Biochemist: The target is Immunity protein 30 domain-containing protein, or possibly one domain of it: MFTDTLSSFLEKLASEEDLDEWYLSTFIDENIYSLSPTEAFEFSSHVIKLIKEKAPPDYTYELLSILLALQRQSNTTQIPETLKNSLNLFDDLIKKNPEKYVLNLAHELAQNYRIKL

The starting minibinder is: SRSVEERREIQSLFFSFLDYLEAMGEEGRRMDYEQVKAAIERELPGQLSDEEVEKFAERTLRRAARAAQ

Structural biologist: However plausible they look, all structures and binding effects here are computed, not measured.

Biochemist: Binder Gln11 hydrogen-bonds to the backbone of target Glu21 and Ser25 and lies along the residues between them. Binder Arg63 salt-bridges target Asp29 and hydrogen-bonds to target Tyr33. With Gln11→Arg and Arg63→His, is binding predicted to drop?

Structural biologist: Yes, sharply, and no reliable bound structure emerges. Arginine may be too long for glutamine's niche, while histidine probably loses the salt bridge.

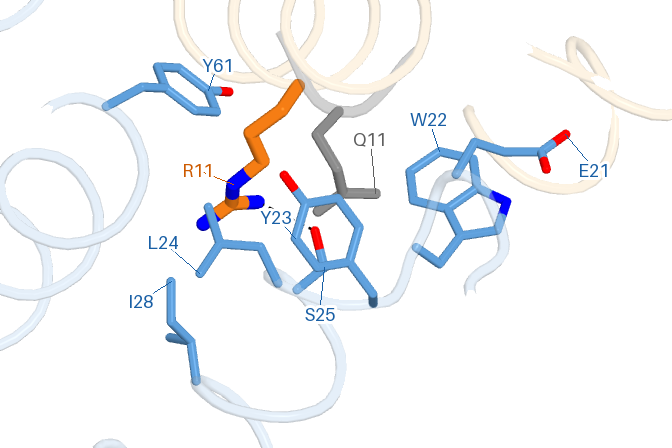
Gln11→Arg beside target Glu21 through Ser25, with the old side chain gray, the new one orange and target residues blue. Only one of the repeated predictions is pictured each time, with dashes for its possible hydrogen bonds; the text counts only contacts that most of the models share.

Biochemist: Binder Arg8 engages target Asp58's backbone, Tyr61 and Glu62, while binder Phe56 rests on target Trp22. Would Arg8→Pro with Phe56→Leu likely compromise the hold?

Structural biologist: Yes, likely severely; the binder's placement becomes uncertain. Proline cannot form a salt bridge and disrupts helices, so I suspect it, though both substitutions arrive together.

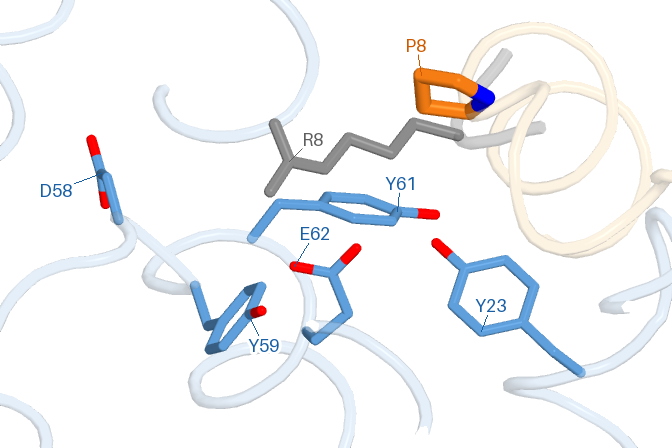
Arg8→Pro, laid onto the earlier design's pose, near target Asp58, Tyr61 and Glu62.

Biochemist: Binder Ser12 touches target Tyr61 and Tyr101; binder Arg59 lies against target Trp22 and hydrogen-bonds to Thr26. Is Ser12→Lys with Arg59→Gln an upgrade for binding?

Structural biologist: No, it's a predicted downgrade, without a dependable pose. Lysine might crowd the tyrosines, or glutamine might lack arginine's reach.

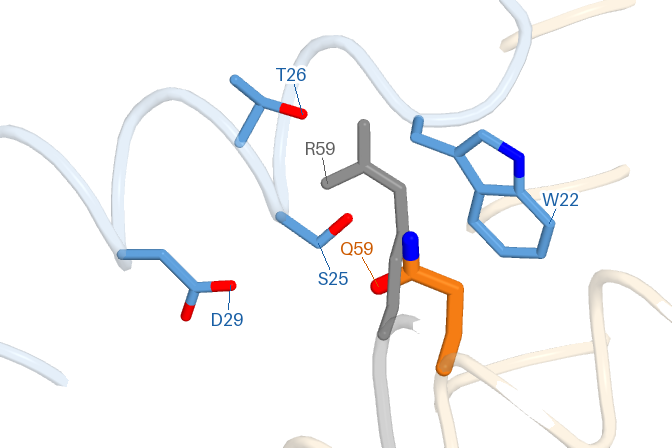
Arg59→Gln near target Trp22, Thr26 and Asp29.

Biochemist: Binder Glu9 leans on target Tyr101. Does Glu9→Tyr, together with Arg59→His, reduce affinity?

Structural biologist: No, predicted affinity seems steady, so the start remains the running best. Tyr9 and His59 keep the packing on target Tyr101 and Trp22, which may suffice. The Thr26 hydrogen bond goes, and binder Arg66 trades its salt bridge with target Asp29 for a backbone hydrogen bond.

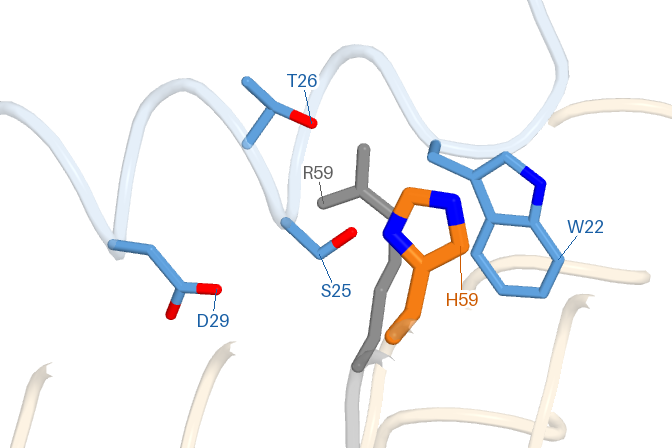
Arg59→His near target Trp22, Ser25 and Thr26.

Biochemist: Binder Phe15 nestles against target Leu24, Ser25 and Ile28. Assume Phe15→Tyr, plus Gln11→Glu at the backbone-binding position. Is binding predicted to fall?

Structural biologist: Yes, steeply, with no convincing complex. Glutamate cannot donate hydrogen bonds as glutamine does, and tyrosine brings a hydroxyl to a largely greasy patch. Either could be responsible.

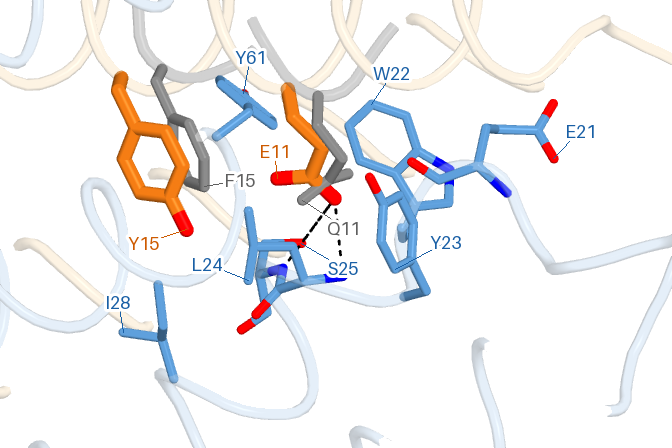
Gln11→Glu and Phe15→Tyr near target Glu21, Leu24, Ser25 and Ile28.

Biochemist: The binder's own Tyr33, in its third helix, has no lasting target contact. Would Tyr33→Leu likely loosen the hold?

Structural biologist: Unlikely; the predicted hold stays about the same. Leucine also stays clear of the target, and the minor packing losses at binder Gln11 and Arg66 appear unimportant.

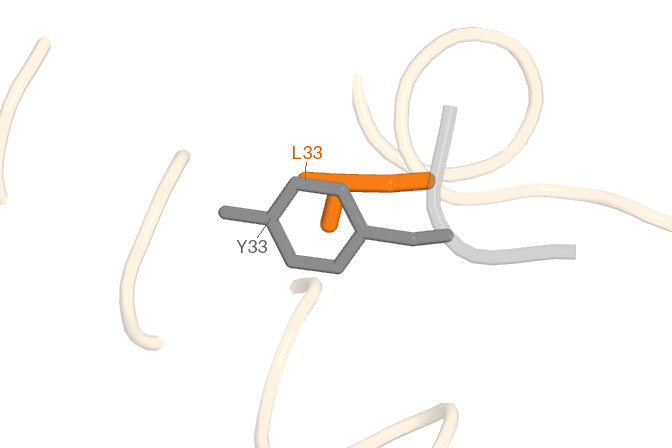
Binder Tyr33→Leu, with no target residue close enough to draw.

Biochemist: Is Phe15→Tyr alone, at the target's Leu24 and Ile28 patch, an upgrade over the running best?

Structural biologist: No, it's a large predicted downgrade, leaving no trustworthy pose. Here the added hydroxyl is enough to do the damage, presumably because it lacks room or becomes buried without a partner.

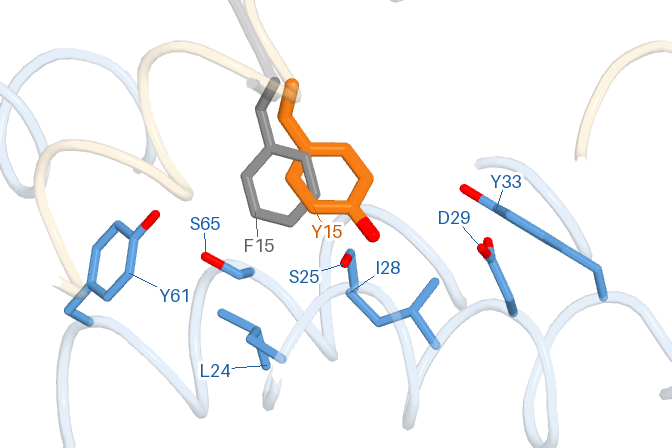
Phe15→Tyr beside target Leu24, Ser25 and Ile28.

Biochemist: Binder Arg7 stretches across target Leu19, Asp20, Glu21 and Tyr23. Does Arg7→His, with Gln11→Phe next to the target's backbone, reduce affinity?

Structural biologist: Yes, predicted affinity plunges, and the binding arrangement is unresolved. Phenylalanine cannot replace glutamine's hydrogen bonds, and histidine may cover less of that acidic stretch.

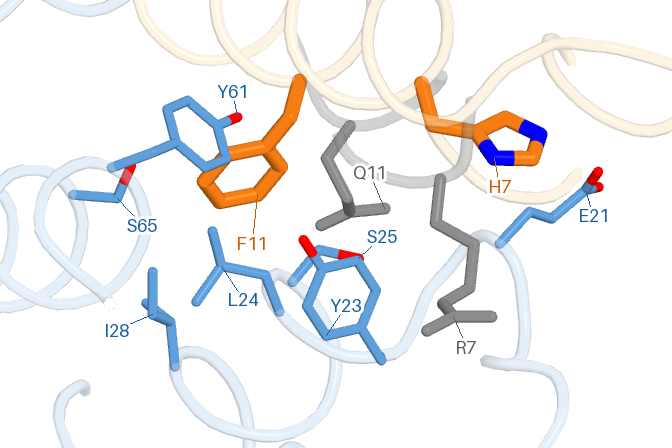
Gln11→Phe and Arg7→His near target Glu21, Tyr23 and Ser25.

Biochemist: Binder Ala38, in the third helix, makes no regular contact with the target. Given Ala38→Glu, is binding predicted to drop?

Structural biologist: No, it's predicted to stay level. The glutamate also remains off the interface, probably too distant for its charge to matter.

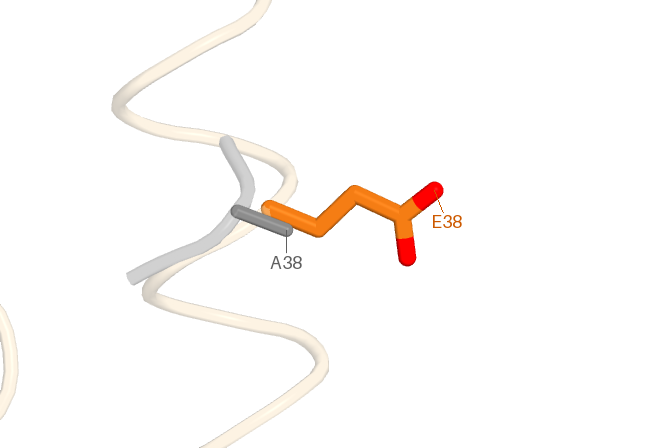
Ala38→Glu, with no target residue near enough to show.

Biochemist: Would Arg7→His with Arg63→Leu, replacing the arginines by target Asp20 and Asp29, likely compromise the hold?

Structural biologist: Yes, the hold is expected to weaken, and no pose is well supported. Both remove positive charge facing acidic residues, a plausible cause, though their shares can't be separated.

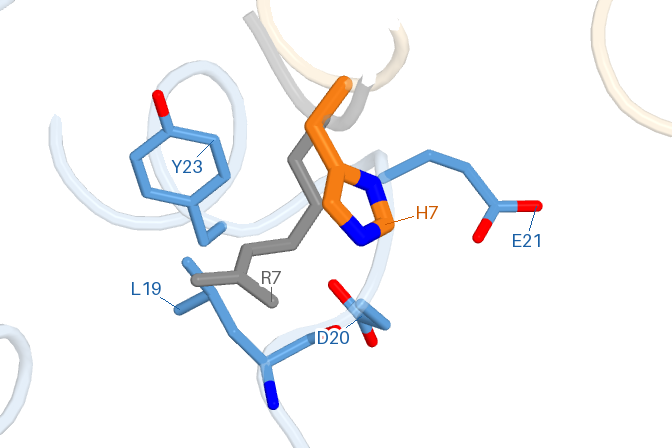
Arg7→His near target Leu19, Asp20, Glu21 and Tyr23.

Biochemist: Is Gln11→Asp with Phe56→Leu, altering the contacts with the target's backbone and its Trp22 ring, an upgrade?

Structural biologist: No, it's a predicted downgrade. Leu56 still meets Trp22, but Asp11 loses the backbone hydrogen bonds, instead touching target Leu24 and hydrogen-bonding to Tyr61. Binder Phe14 and Phe15 also lose packing. Aspartate seems too short, and lacks the donor group.

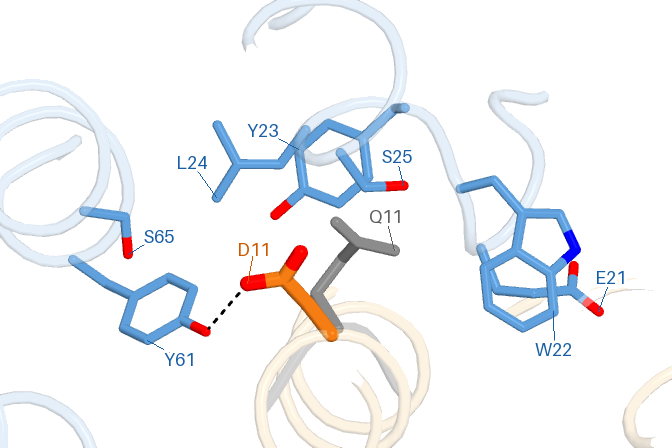
Gln11→Asp among target Glu21, Leu24, Ser25 and Tyr61.

Biochemist: At those same sites, does Gln11→Glu with Phe56→Leu reduce affinity?

Structural biologist: Yes, computed affinity decreases, with no clear docking position. Glutamate matches glutamine's length, which suggests the neutral amide matters too. Every Gln11 replacement has fared worse, though always alongside another substitution.

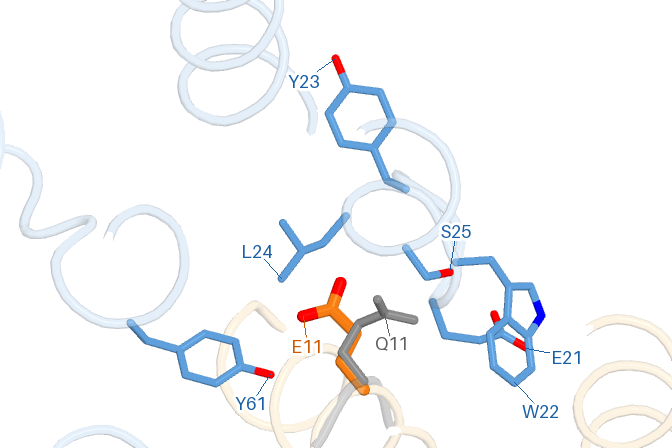
Gln11→Glu beside target Glu21 through Ser25.

Biochemist: Binder Ile10 touches target Glu21 and Trp22, whereas binder Leu21 has no stable target contact. Assume Ile10→Leu and Leu21→Phe. Is binding predicted to drop?

Structural biologist: No, it's predicted to rise, making this the running best. Leu10 touches only Glu21, and Phe21 stays off the target. Binder Ser12 gains a hydrogen bond to target Tyr61 and binder Lys55 a salt bridge to Glu21, although Arg7 and Gln11 lose some packing. The helices may settle differently, but neither substitution can claim the credit alone.

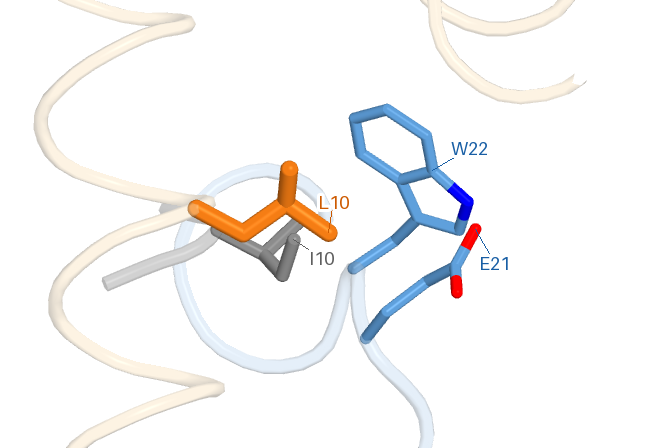
Ile10→Leu beside target Glu21 and Trp22.

Biochemist: In that design, binder Leu10 touches target Glu21, while binder Lys55 pairs with Glu21 and rests on Trp22. Would Leu10→Phe with Lys55→Phe likely compromise the hold?

Structural biologist: Yes, the predicted hold weakens greatly. Both rings reach Trp22 and Phe10 still touches Glu21, but the salt bridge disappears. The added bulk may fit poorly here.

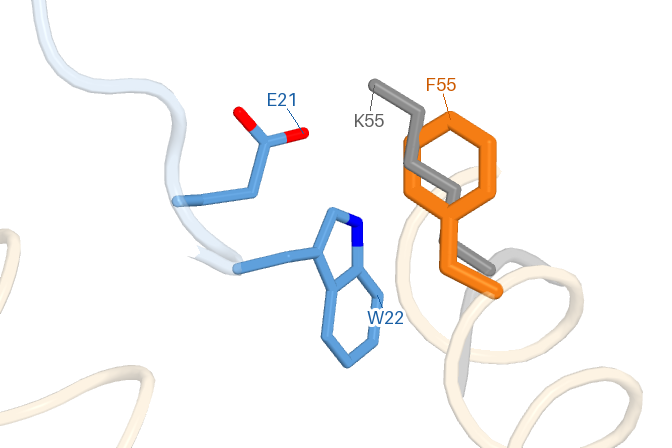
Lys55→Phe near target Glu21 and Trp22.

Biochemist: Binder Glu52 has no steady contact now, though it starts out near target Glu21; binder Phe56 lies on target Trp22. Is Glu52→Leu with Phe56→Leu an upgrade?

Structural biologist: Yes, a predicted upgrade, and the new running best. Leu52 settles against Glu21 and Trp22, and Leu56 keeps its Trp22 contact, while some first-helix contacts rearrange. Exchanging a potentially repulsive charge for hydrophobic cover plausibly helps. Leu56's presence also suggests that its partners drove the earlier losses.

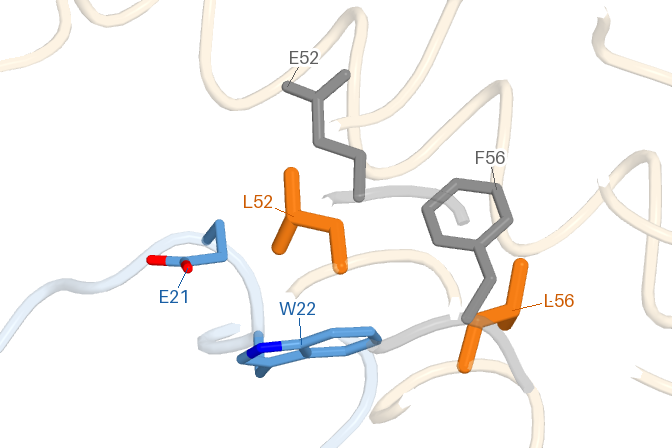
Glu52→Leu and Phe56→Leu beside target Glu21 and Trp22.

Biochemist: Binder Lys55 now touches only target Trp22, and binder Arg66 touches target Tyr33. Does Lys55→Glu with Arg66→Phe reduce affinity?

Structural biologist: No, modelled affinity seems steady, and the running best stands. Glu55 still lies on Trp22, Phe66 makes no persistent contact, and binder Leu10 regains target Glu21. Neither positive charge looks essential in this design.

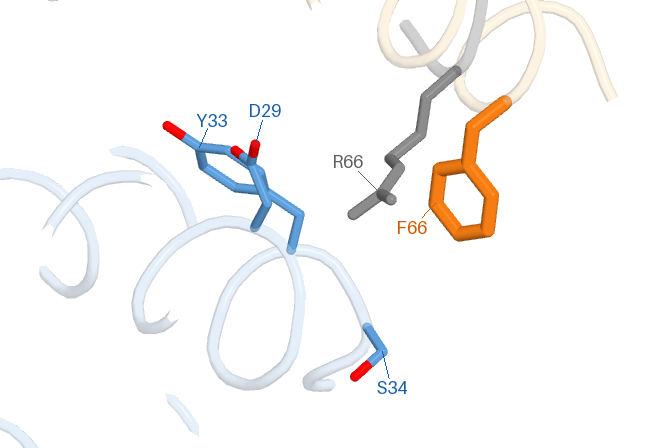
Arg66→Phe near target Asp29, Tyr33 and Ser34.

Biochemist: Binder Leu18, in the first helix, has no consistent target contact. With Leu18→Tyr, is binding predicted to drop?

Structural biologist: No, it's predicted to rise, so Tyr18 joins the running best. It only grazes target Trp22 and Ser25, hardly explaining the gain. The effect may be indirect, since binder Arg63 recovers its salt bridge to target Asp29 and hydrogen bond to target Tyr33.

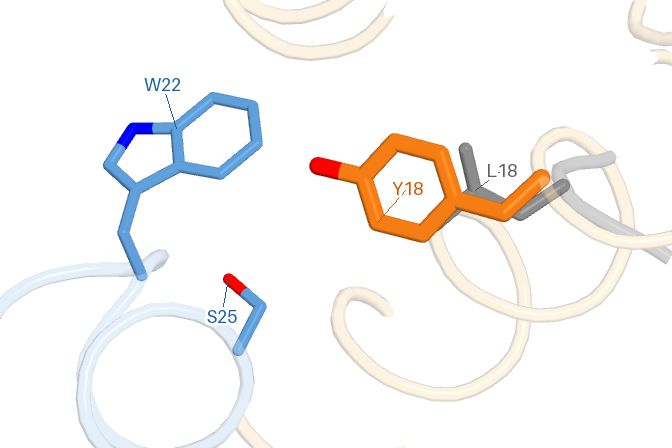
Leu18→Tyr near target Trp22 and Ser25.

Biochemist: Binder Phe14 presses against target Glu21 and Trp22. Would Phe14→His, with the grazing tyrosine reverted by Tyr18→Leu, likely compromise the hold?

Structural biologist: Yes, severely, by prediction. His14 keeps both neighbours and hydrogen-bonds to Glu21's backbone, while Leu18 falls out of contact. Despite new polar contacts elsewhere, binder Leu52 leaves Trp22, Arg59 loses a hydrogen bond to target Ser25, and Arg63 loses its salt bridge. A polar ring probably suits Trp22 less well, adding to the cost of losing Tyr18.

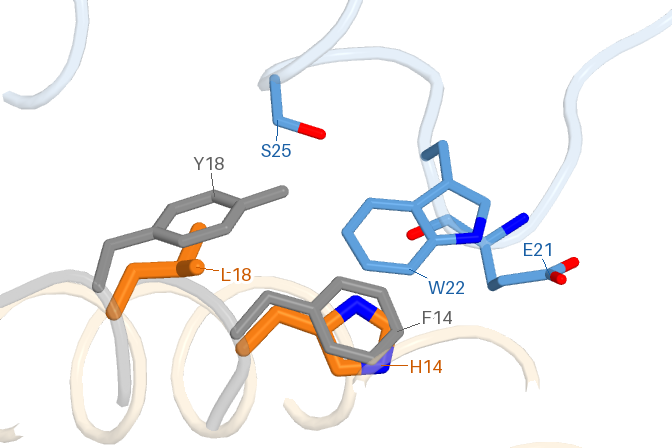
Phe14→His and Tyr18→Leu near target Glu21, Trp22 and Ser25.

Biochemist: Binder Ser12 hydrogen-bonds to target Tyr61 and touches Tyr101; binder Arg63 bonds with target Asp29 and Tyr33. Is Ser12→Ile with Arg63→Asp an upgrade?

Structural biologist: No, it's a large predicted downgrade. Ile12 touches Tyr61 and Tyr101 but forms no hydrogen bonds with them, and Asp63 puts negative charge beside Asp29. Binder Arg62 picks up a salt bridge there, apparently too little compensation, and Leu52 slips off target Trp22.

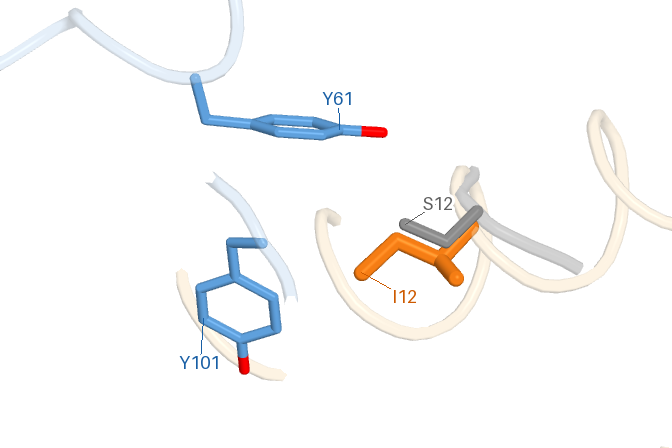
Ser12→Ile between target Tyr61 and Tyr101.

Biochemist: Which design is best overall?

Structural biologist: The one carrying Ile10→Leu, Leu18→Tyr, Leu21→Phe, Glu52→Leu and Phe56→Leu. It has a confidently modelled interface and is predicted to bind far better than the start: SRSVEERRELQSLFFSFYDYFEAMGEEGRRMDYEQVKAAIERELPGQLSDELVEKLAERTLRRAARAAQ

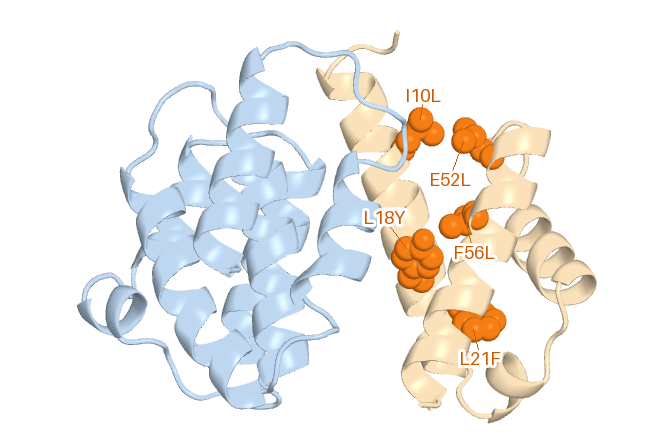
The final complex, with the target pale blue, the binder pale orange and side chains that differ from the start as orange spheres.

Biochemist: What does this target want from a binder?

Structural biologist: The predictions favor a first helix presenting Gln11's amide to the backbone of target Glu21 and Ser25, Phe15's plain ring to Leu24 and Ile28, and a small, hydrogen-bonding Ser12 to Tyr61. They favor hydrophobic cover around target Glu21 and Trp22 from binder Leu10, Phe14, Leu52 and Leu56, with Tyr18 at the edge. Binder Arg7, Arg8 and Arg63 suit the acidic surroundings, near target Asp20, Glu62 and Asp29 respectively. Binder positions 9, 33, 38 and 66 look tolerant, and 55 and 59 accept some changes.

The clearest thing to avoid is a hydroxyl on Phe15. Evidence from paired substitutions also argues against replacing Gln11, putting proline at 8, enlarging Ser12, making position 14 polar, placing phenylalanines at both 10 and 55, or setting an acid opposite target Asp29.